A minibinder for a YadA family adhesin from Glaesserella parasuis

The target was this sequence from a YadA family autotransporter adhesin of Glaesserella parasuis: SLGKDKQGNPVVNMNGARITNVGDGSAEGDIVNVRQLNKVVSSVNTGFNQLSRDIGRVDVNARAGIASAVAMANLPQISLPGKSAISVSNAQYRGQSAYAIGYSRISDNGKWLIRASVGSNTQRDTAIGGGVGFVW

The starting design was this helical minibinder of 85 residues: DSKEKEKKIFRKLLKLAENSKSIQEFLEKVSKYIKENADEDDDPMKMLIALYDAFKKQAKINPSLSTLKAIRRFLEMILEMLDAN

The predicted pose of the binder on its target:
């Protein structure tokens, strides 16, 4: 029946009756049906599953990146003035592996050091890095 | 001197990388360059051989074009730092 609440607002009391054969709502203020709700639930579930997979992928890629950084951090350096070196290193981190190559050189007077490095990992990502140093 | 010869080798390697469409093509060109200079046995040539061996290993882990691009940037960085210092 159509009635009013305590504030005088219109209300319809269905006494727990089901309302069947309801078309899809489209305008603001329309009733939604179970079919529309199921579509929203399906979309949310699909999105949740995709996000779960994306989190896993980000985790594996991050582990590989750390392996690359560890490999690059463990490249041996030379300490001989006027000399150059090529170095290689390996690293593993939480199931991911990396391989790095380094080049380093100390100036003839021993005061300047340069280094460069490149790393690759099992997620087929690459990283490069470099630096210069001065000693007094 | 050795620094200038090393810079020449890095410039050559960079040119070979820029002119290659794949890491495999680059490695073939570097191998040819080493073979063409096989009668030289100085420290810069030893560096070149060591780099070639290292690049081959890196290409085994990642044979994609990204390895070639990373090697190119690696060579560019080395040359920039050697030219500045």

The site lay mostly on the target's strands, where I86, Y99, I101, Y103, I114, A116, V118 and I128 offered a largely hydrophobic surface, bordered by polar S84, R105, S120 and R124. Binder helices 3 and 4 covered most of it, while helix 1 reached Y103 and R105. All structures here were computed, and every verdict on binding came from a predicted interface, not a measurement. Each step edited the best design so far and was compared with it.

With E6A+L51P installed in step 1, the design was predicted to be a far inferior binder. E6 in helix 1 had hydrogen bonded to target S84 and Y103 and formed a salt bridge with R105, while L51 in helix 3 had rested on target I86. The variant could not be placed reliably on the target. Alanine cannot make those polar bonds and proline tends to break a helix, so either edit could have been responsible.

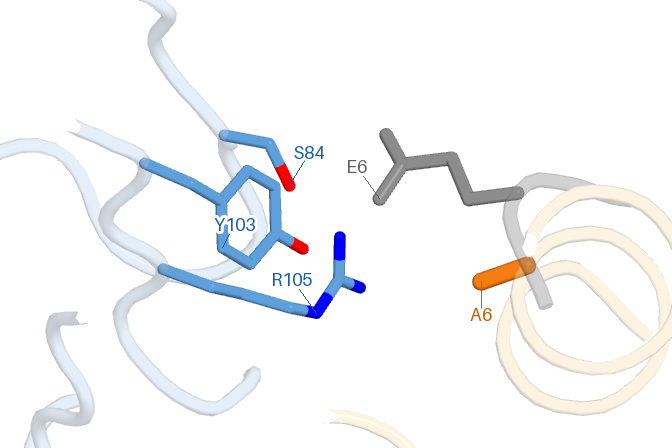
E6A laid onto the earlier pose near target S84, Y103 and R105, with the old side chain gray, the new one orange and target residues blue. Throughout, dashed lines are the polar contacts of just the one model drawn; the text goes by what most predictions agree on, which may be fewer bonds.

The call for F74E in step 2 was that predicted binding fell sharply. F74 in helix 4 had lain against target Y103, A116, S117 and V118, and without it no trustworthy complex emerged. Burying a carboxylate on this mostly nonpolar patch would strip away its water with little in return.

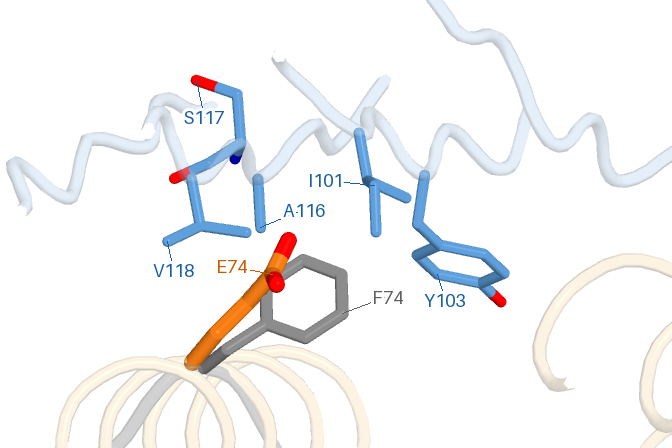
F74E beside target I101, Y103, A116, S117 and V118.

In step 3, E6A alone left the binder's predicted hold far looser, again with no dependable placement. Losing the glutamate was therefore enough to reproduce the first result, which suggested that its bonds to target S84, Y103 and R105 anchored helix 1. The effect of L51P remained unknown.

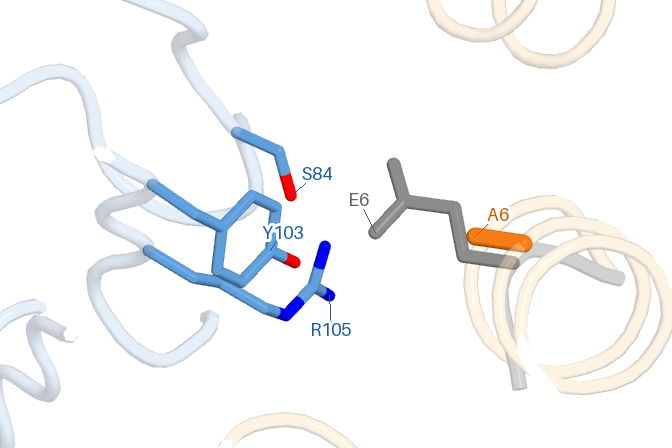
E6A beside target S84, Y103 and R105.

In step 4, the model said that A38P+M81L strengthened the interface, and both edits were kept. Binder position 38 sat in a loop and made no lasting target contact before or after. In helix 4, M81 had touched target I114, A116 and V132, whereas L81 touched only I114. Binder F74 also gained target I101, while I78 lost A116. These contacts did not explain the gain. Proline may have stiffened the loop, or leucine may have settled the helix.

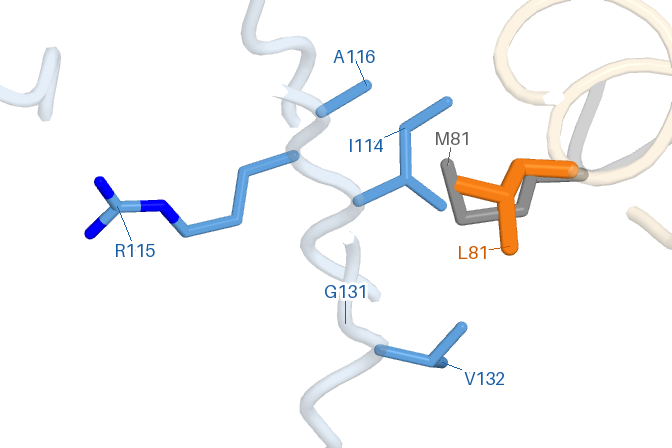
M81L near target I114, A116 and V132.

With F10H+L82E installed in step 5, the design was expected to bind far more weakly, and its position on the target became uncertain. F10 in helix 1 had leaned on target Y103, and L82 in helix 4 on I114. Both edits put polar groups where hydrophobic ones had met the target, so the blame could not be divided.

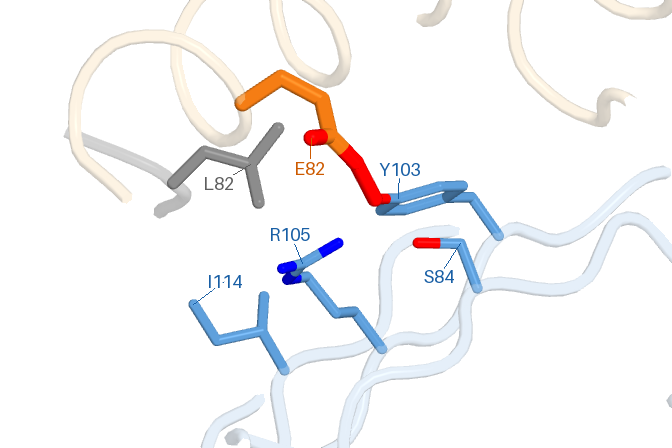
L82E near target Y103, R105 and I114.

For M47L+A54L in step 6, predicted binding was down. Both positions lay in helix 3. L47 kept the methionine's contact with target I86, and L54 reached V88 in addition to the alanine's partner, I101. Elsewhere, binder S2 gained a hydrogen bond to target R105, but K3 lost its packing there and P63 left target R124. The bulkier residue at 54 may have nudged the binder out of position, although M47L could also have contributed.

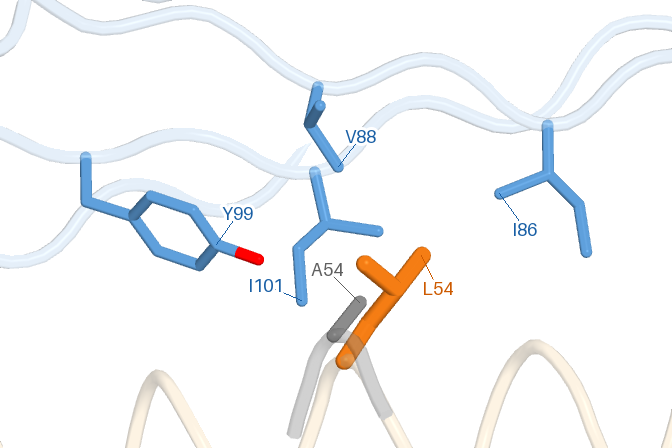
A54L near target V88, Y99 and I101.

L81Q, in step 7, loosened the computed hold. Glutamine still lay against target I114, and binder Q58 even gained a hydrogen bond to the backbone of target V118. The likely cost was chemical, since a polar amide is a poorer partner for isoleucine than leucine is.

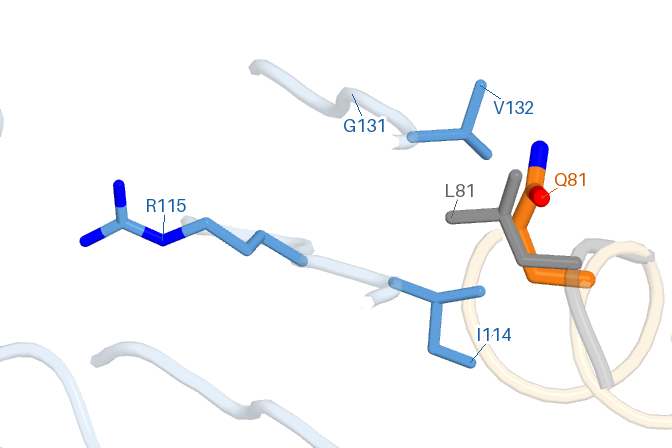
L81Q near target I114 and V132.

According to the model, E6M+N62H in step 8 greatly weakened the interface. M6 touched target S84 but made none of the glutamate's polar bonds. N62, in the loop between helices 3 and 4, had packed against target R124 and hydrogen bonded to its backbone, whereas H62 only grazed S120, N121 and R124. Binder Q58 and P63 also lost packing on target S120 and R124, respectively. Given step 3, losing E6 may have sufficed, leaving the histidine's share unclear.

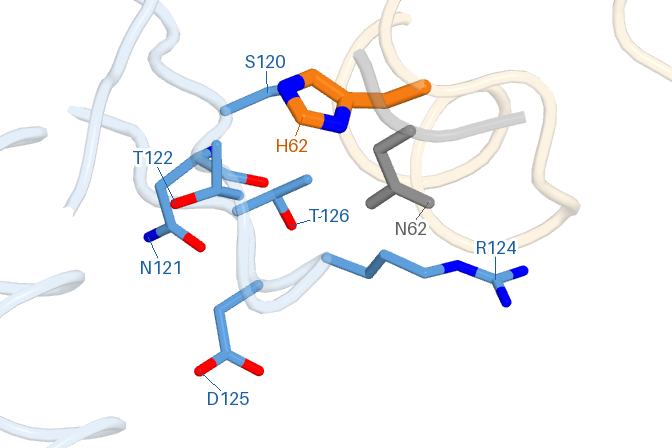
N62H near target S120, N121 and R124.

With A54Y installed in step 9, the prediction was a much poorer binder. Tyrosine kept the contact with target I101, added A100 and hydrogen bonded to the backbone of V118. Its neighbors in helix 3 lost out, however: K57 came off target Y99, and Q58 lost its packing on I101 and S120. The ring probably took up room that the helix needed to lie close to the strands.

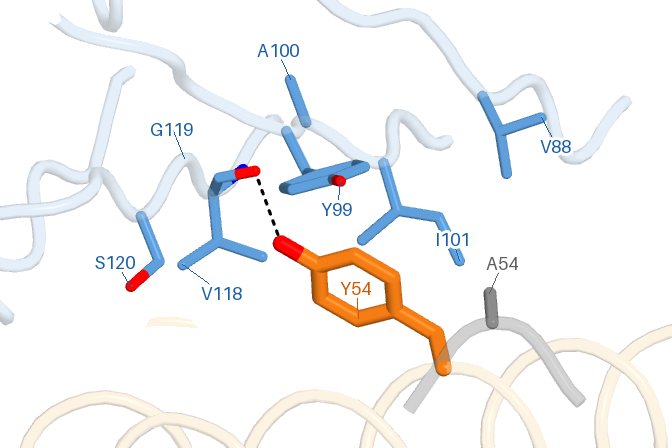
A54Y near target A100, I101 and V118.

The call for A50I+M77L in step 10 was that predicted binding went up, and the pair was carried forward. I50 in helix 3 met target I86, as alanine had, but with more hydrophobic surface to offer. In helix 4, L77 kept target A116 and gave up the methionine's contacts with I128 and G129. Binder Q58 gained hydrogen bonds to the backbone of target Y99 and V118. The helices may have seated more snugly, though neither edit was tested alone.

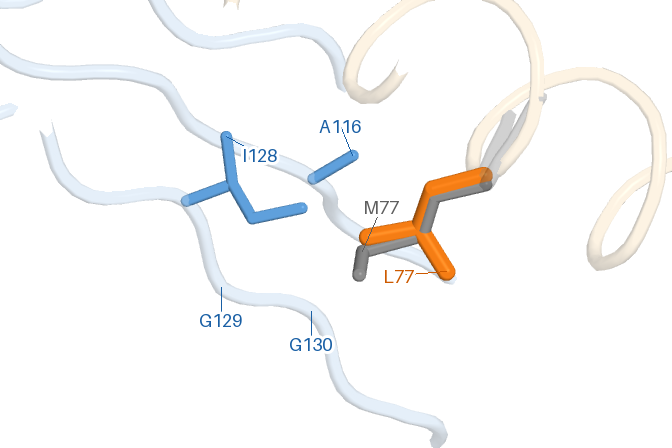
M77L near target A116, I128 and G129.

In step 11, S66E+L82V left the modelled grip much looser. S66 in helix 4 had been hydrogen bonded to the backbone of target R124, while E66 merely brushed T126. L82 by now touched both target Y103 and I114, and the shorter valine kept only Y103. Binder K3 also came close to the like charge of target R105, and Q58 lost its bond to the Y99 backbone. Both ends of helix 4 had lost contacts, and either could have mattered.

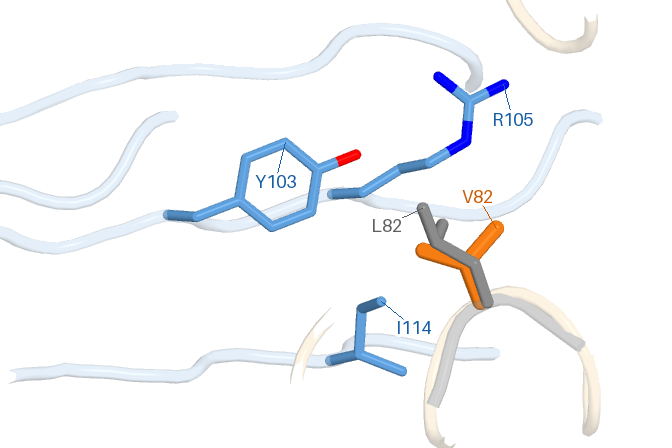
L82V near target Y103, R105 and I114.

The model found that P63G+L82Q in step 12 severely weakened the interface, leaving no credible binding arrangement. P63 had rested on target R124, and L82 on Y103 and I114. Glycine may have made the loop too flexible, and glutamine probably suited the nonpolar patch poorly.

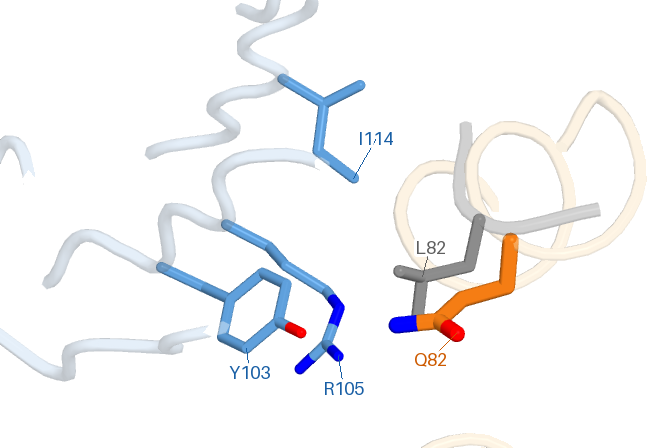
L82Q laid onto the earlier pose near target Y103, R105 and I114.

With F10Y+A54L installed in step 13, the design was predicted to be a far weaker binder and could not be positioned with confidence. F10 had touched target Y103, and A54 had touched I101. A54L had appeared in the milder setback of step 6, so the added hydroxyl at 10 may have cost something too, but the accompanying edits and the parent design differed.

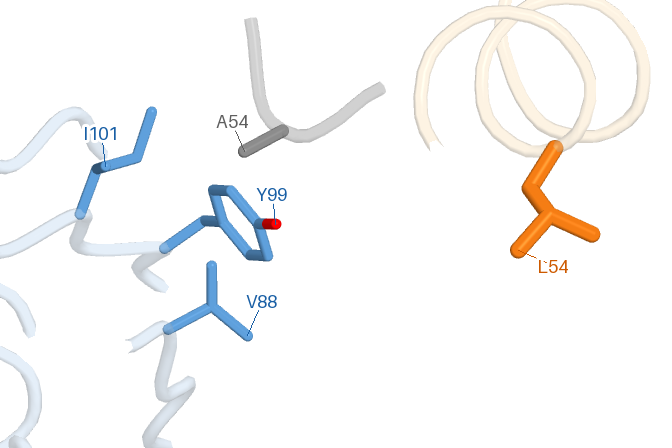
A54L laid onto the earlier pose near target V88, Y99 and I101.

For Q58M in step 14, computed binding was up, and the edit was kept. Q58 in helix 3 had packed against target Y99, I101 and S120 and hydrogen bonded to the backbone of Y99 and V118. Methionine gave up those bonds but spread across Y99, A100, I101, V118, G119 and S120. Nearby, binder T67 gained a hydrogen bond to target S120, while N62 lost its bond to the R124 backbone and P63 its packing on R124. A flexible, nonpolar chain apparently filled this shallow surface better than the amide had.

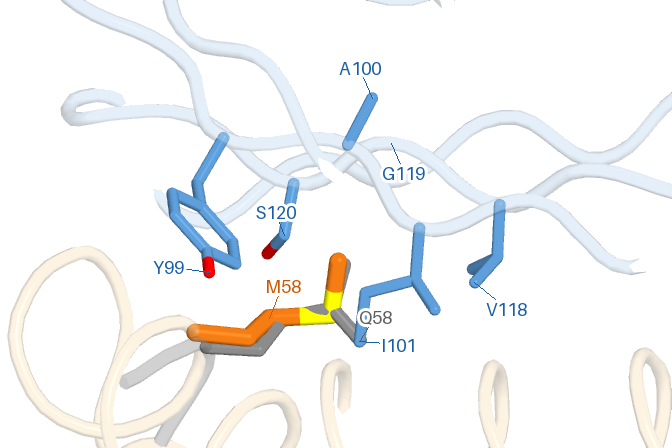
Q58M among target Y99, A100, I101, V118, G119 and S120.

A54I+L82Q, in step 15, left the predicted hold far looser, with no reliable complex to inspect. Binder A54 had faced target I101, and L82 had covered Y103 and I114. Crowding at the first position and polarity at the second were both plausible causes, in keeping with earlier steps.

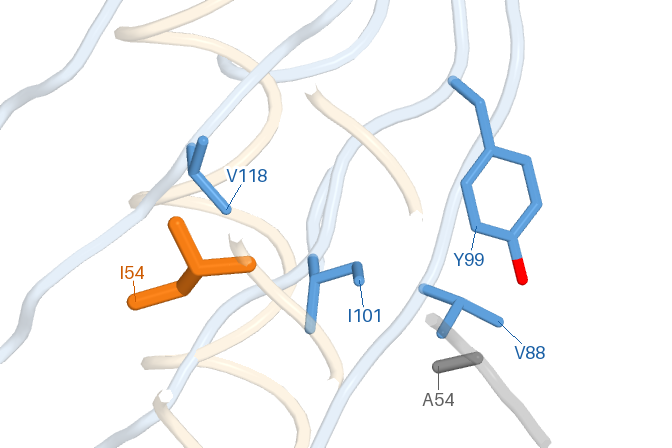
A54I laid onto the earlier pose near target V88, Y99, I101 and V118.

In step 16, the model said that K15E left the interface essentially intact. Neither residue at this helix 1 position made a persistent target contact, which probably explained why reversing the charge mattered so little. The edit was not kept.

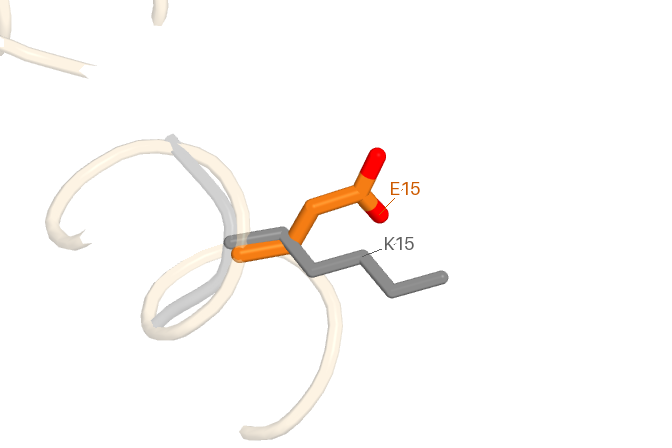
K15E, with no target residue close enough to be drawn.

With F10N+L51M installed in step 17, the design was expected to be a far inferior binder, and its placement was again unresolved. Asparagine removed the ring that had met target Y103, while methionine kept a hydrophobic chain where L51 had met I86. Chemistry made F10N the likelier cause, but this pair could not establish it.

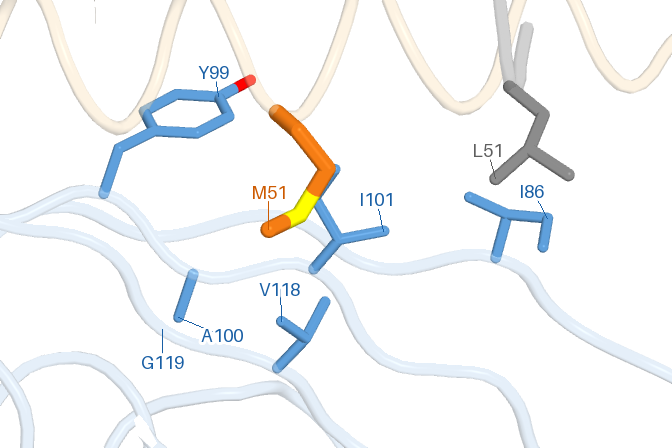
L51M laid onto the earlier pose near target I86, Y99 and I101.

The call for K57G+I61V in step 18 was that predicted binding stayed about flat. In helix 3, K57 had lain against target Y99, which glycine hardly reached. I61 had touched target N121 and T122, whereas valine touched A98, Y99 and N121, and binder S2 gained a hydrogen bond to target R105. One reading was that valine made up for the missing lysine. Neither edit was kept.

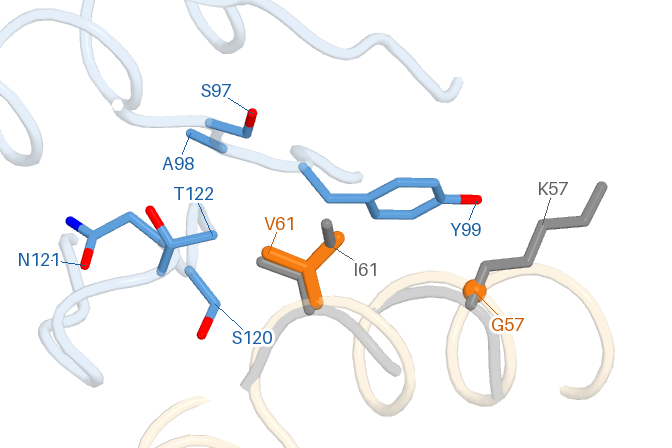
K57G+I61V near target A98, Y99, N121 and T122.

In step 19, K57G alone left the modelled hold much as it was, and it too was set aside. Glycine again only skimmed target Y99, so the lysine's packing seemed to contribute little, and no compensation by valine was needed to explain step 18.

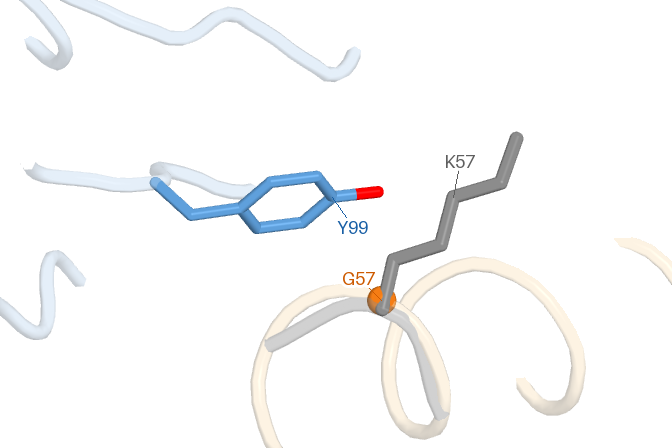
K57G beside target Y99.

The best design overall came from step 14, carried A38P+A50I+Q58M+M77L+M81L, and was predicted to bind far better than the starting design, with a confidently modelled interface: DSKEKEKKIFRKLLKLAENSKSIQEFLEKVSKYIKENPDEDDDPMKMLIILYDAFKKMAKINPSLSTLKAIRRFLELILELLDAN

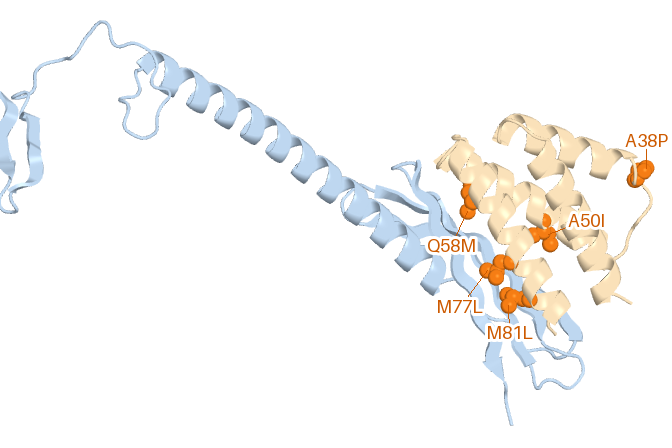
The final complex, with the target pale blue, the binder pale orange and the side chains that differ from the start as orange spheres.

The predictions favored a close hydrophobic fit across this target's strands, with a charged anchor at one edge. The clearest preferences were for binder E6 against target S84, Y103 and R105, the ring of F74 over target I101, Y103, A116 and V118, and flexible, nonpolar M58 between target Y99 and S120. Leucine was preferred to glutamine at 81 beside target I114, and small A54 to anything larger tried against target I101. Evidence from paired edits, and so less certain, favored I50 on target I86, L77 on A116, F10 on Y103 and L82 on Y103 and I114, along with keeping N62, P63 and S66 near target R124. Binder positions 15, 57 and 61 tolerated the changes tried. The predictions argued against removing the acid at 6, putting charged or polar groups on the hydrophobic patch, and adding bulk at 54, even when that bulk made new contacts.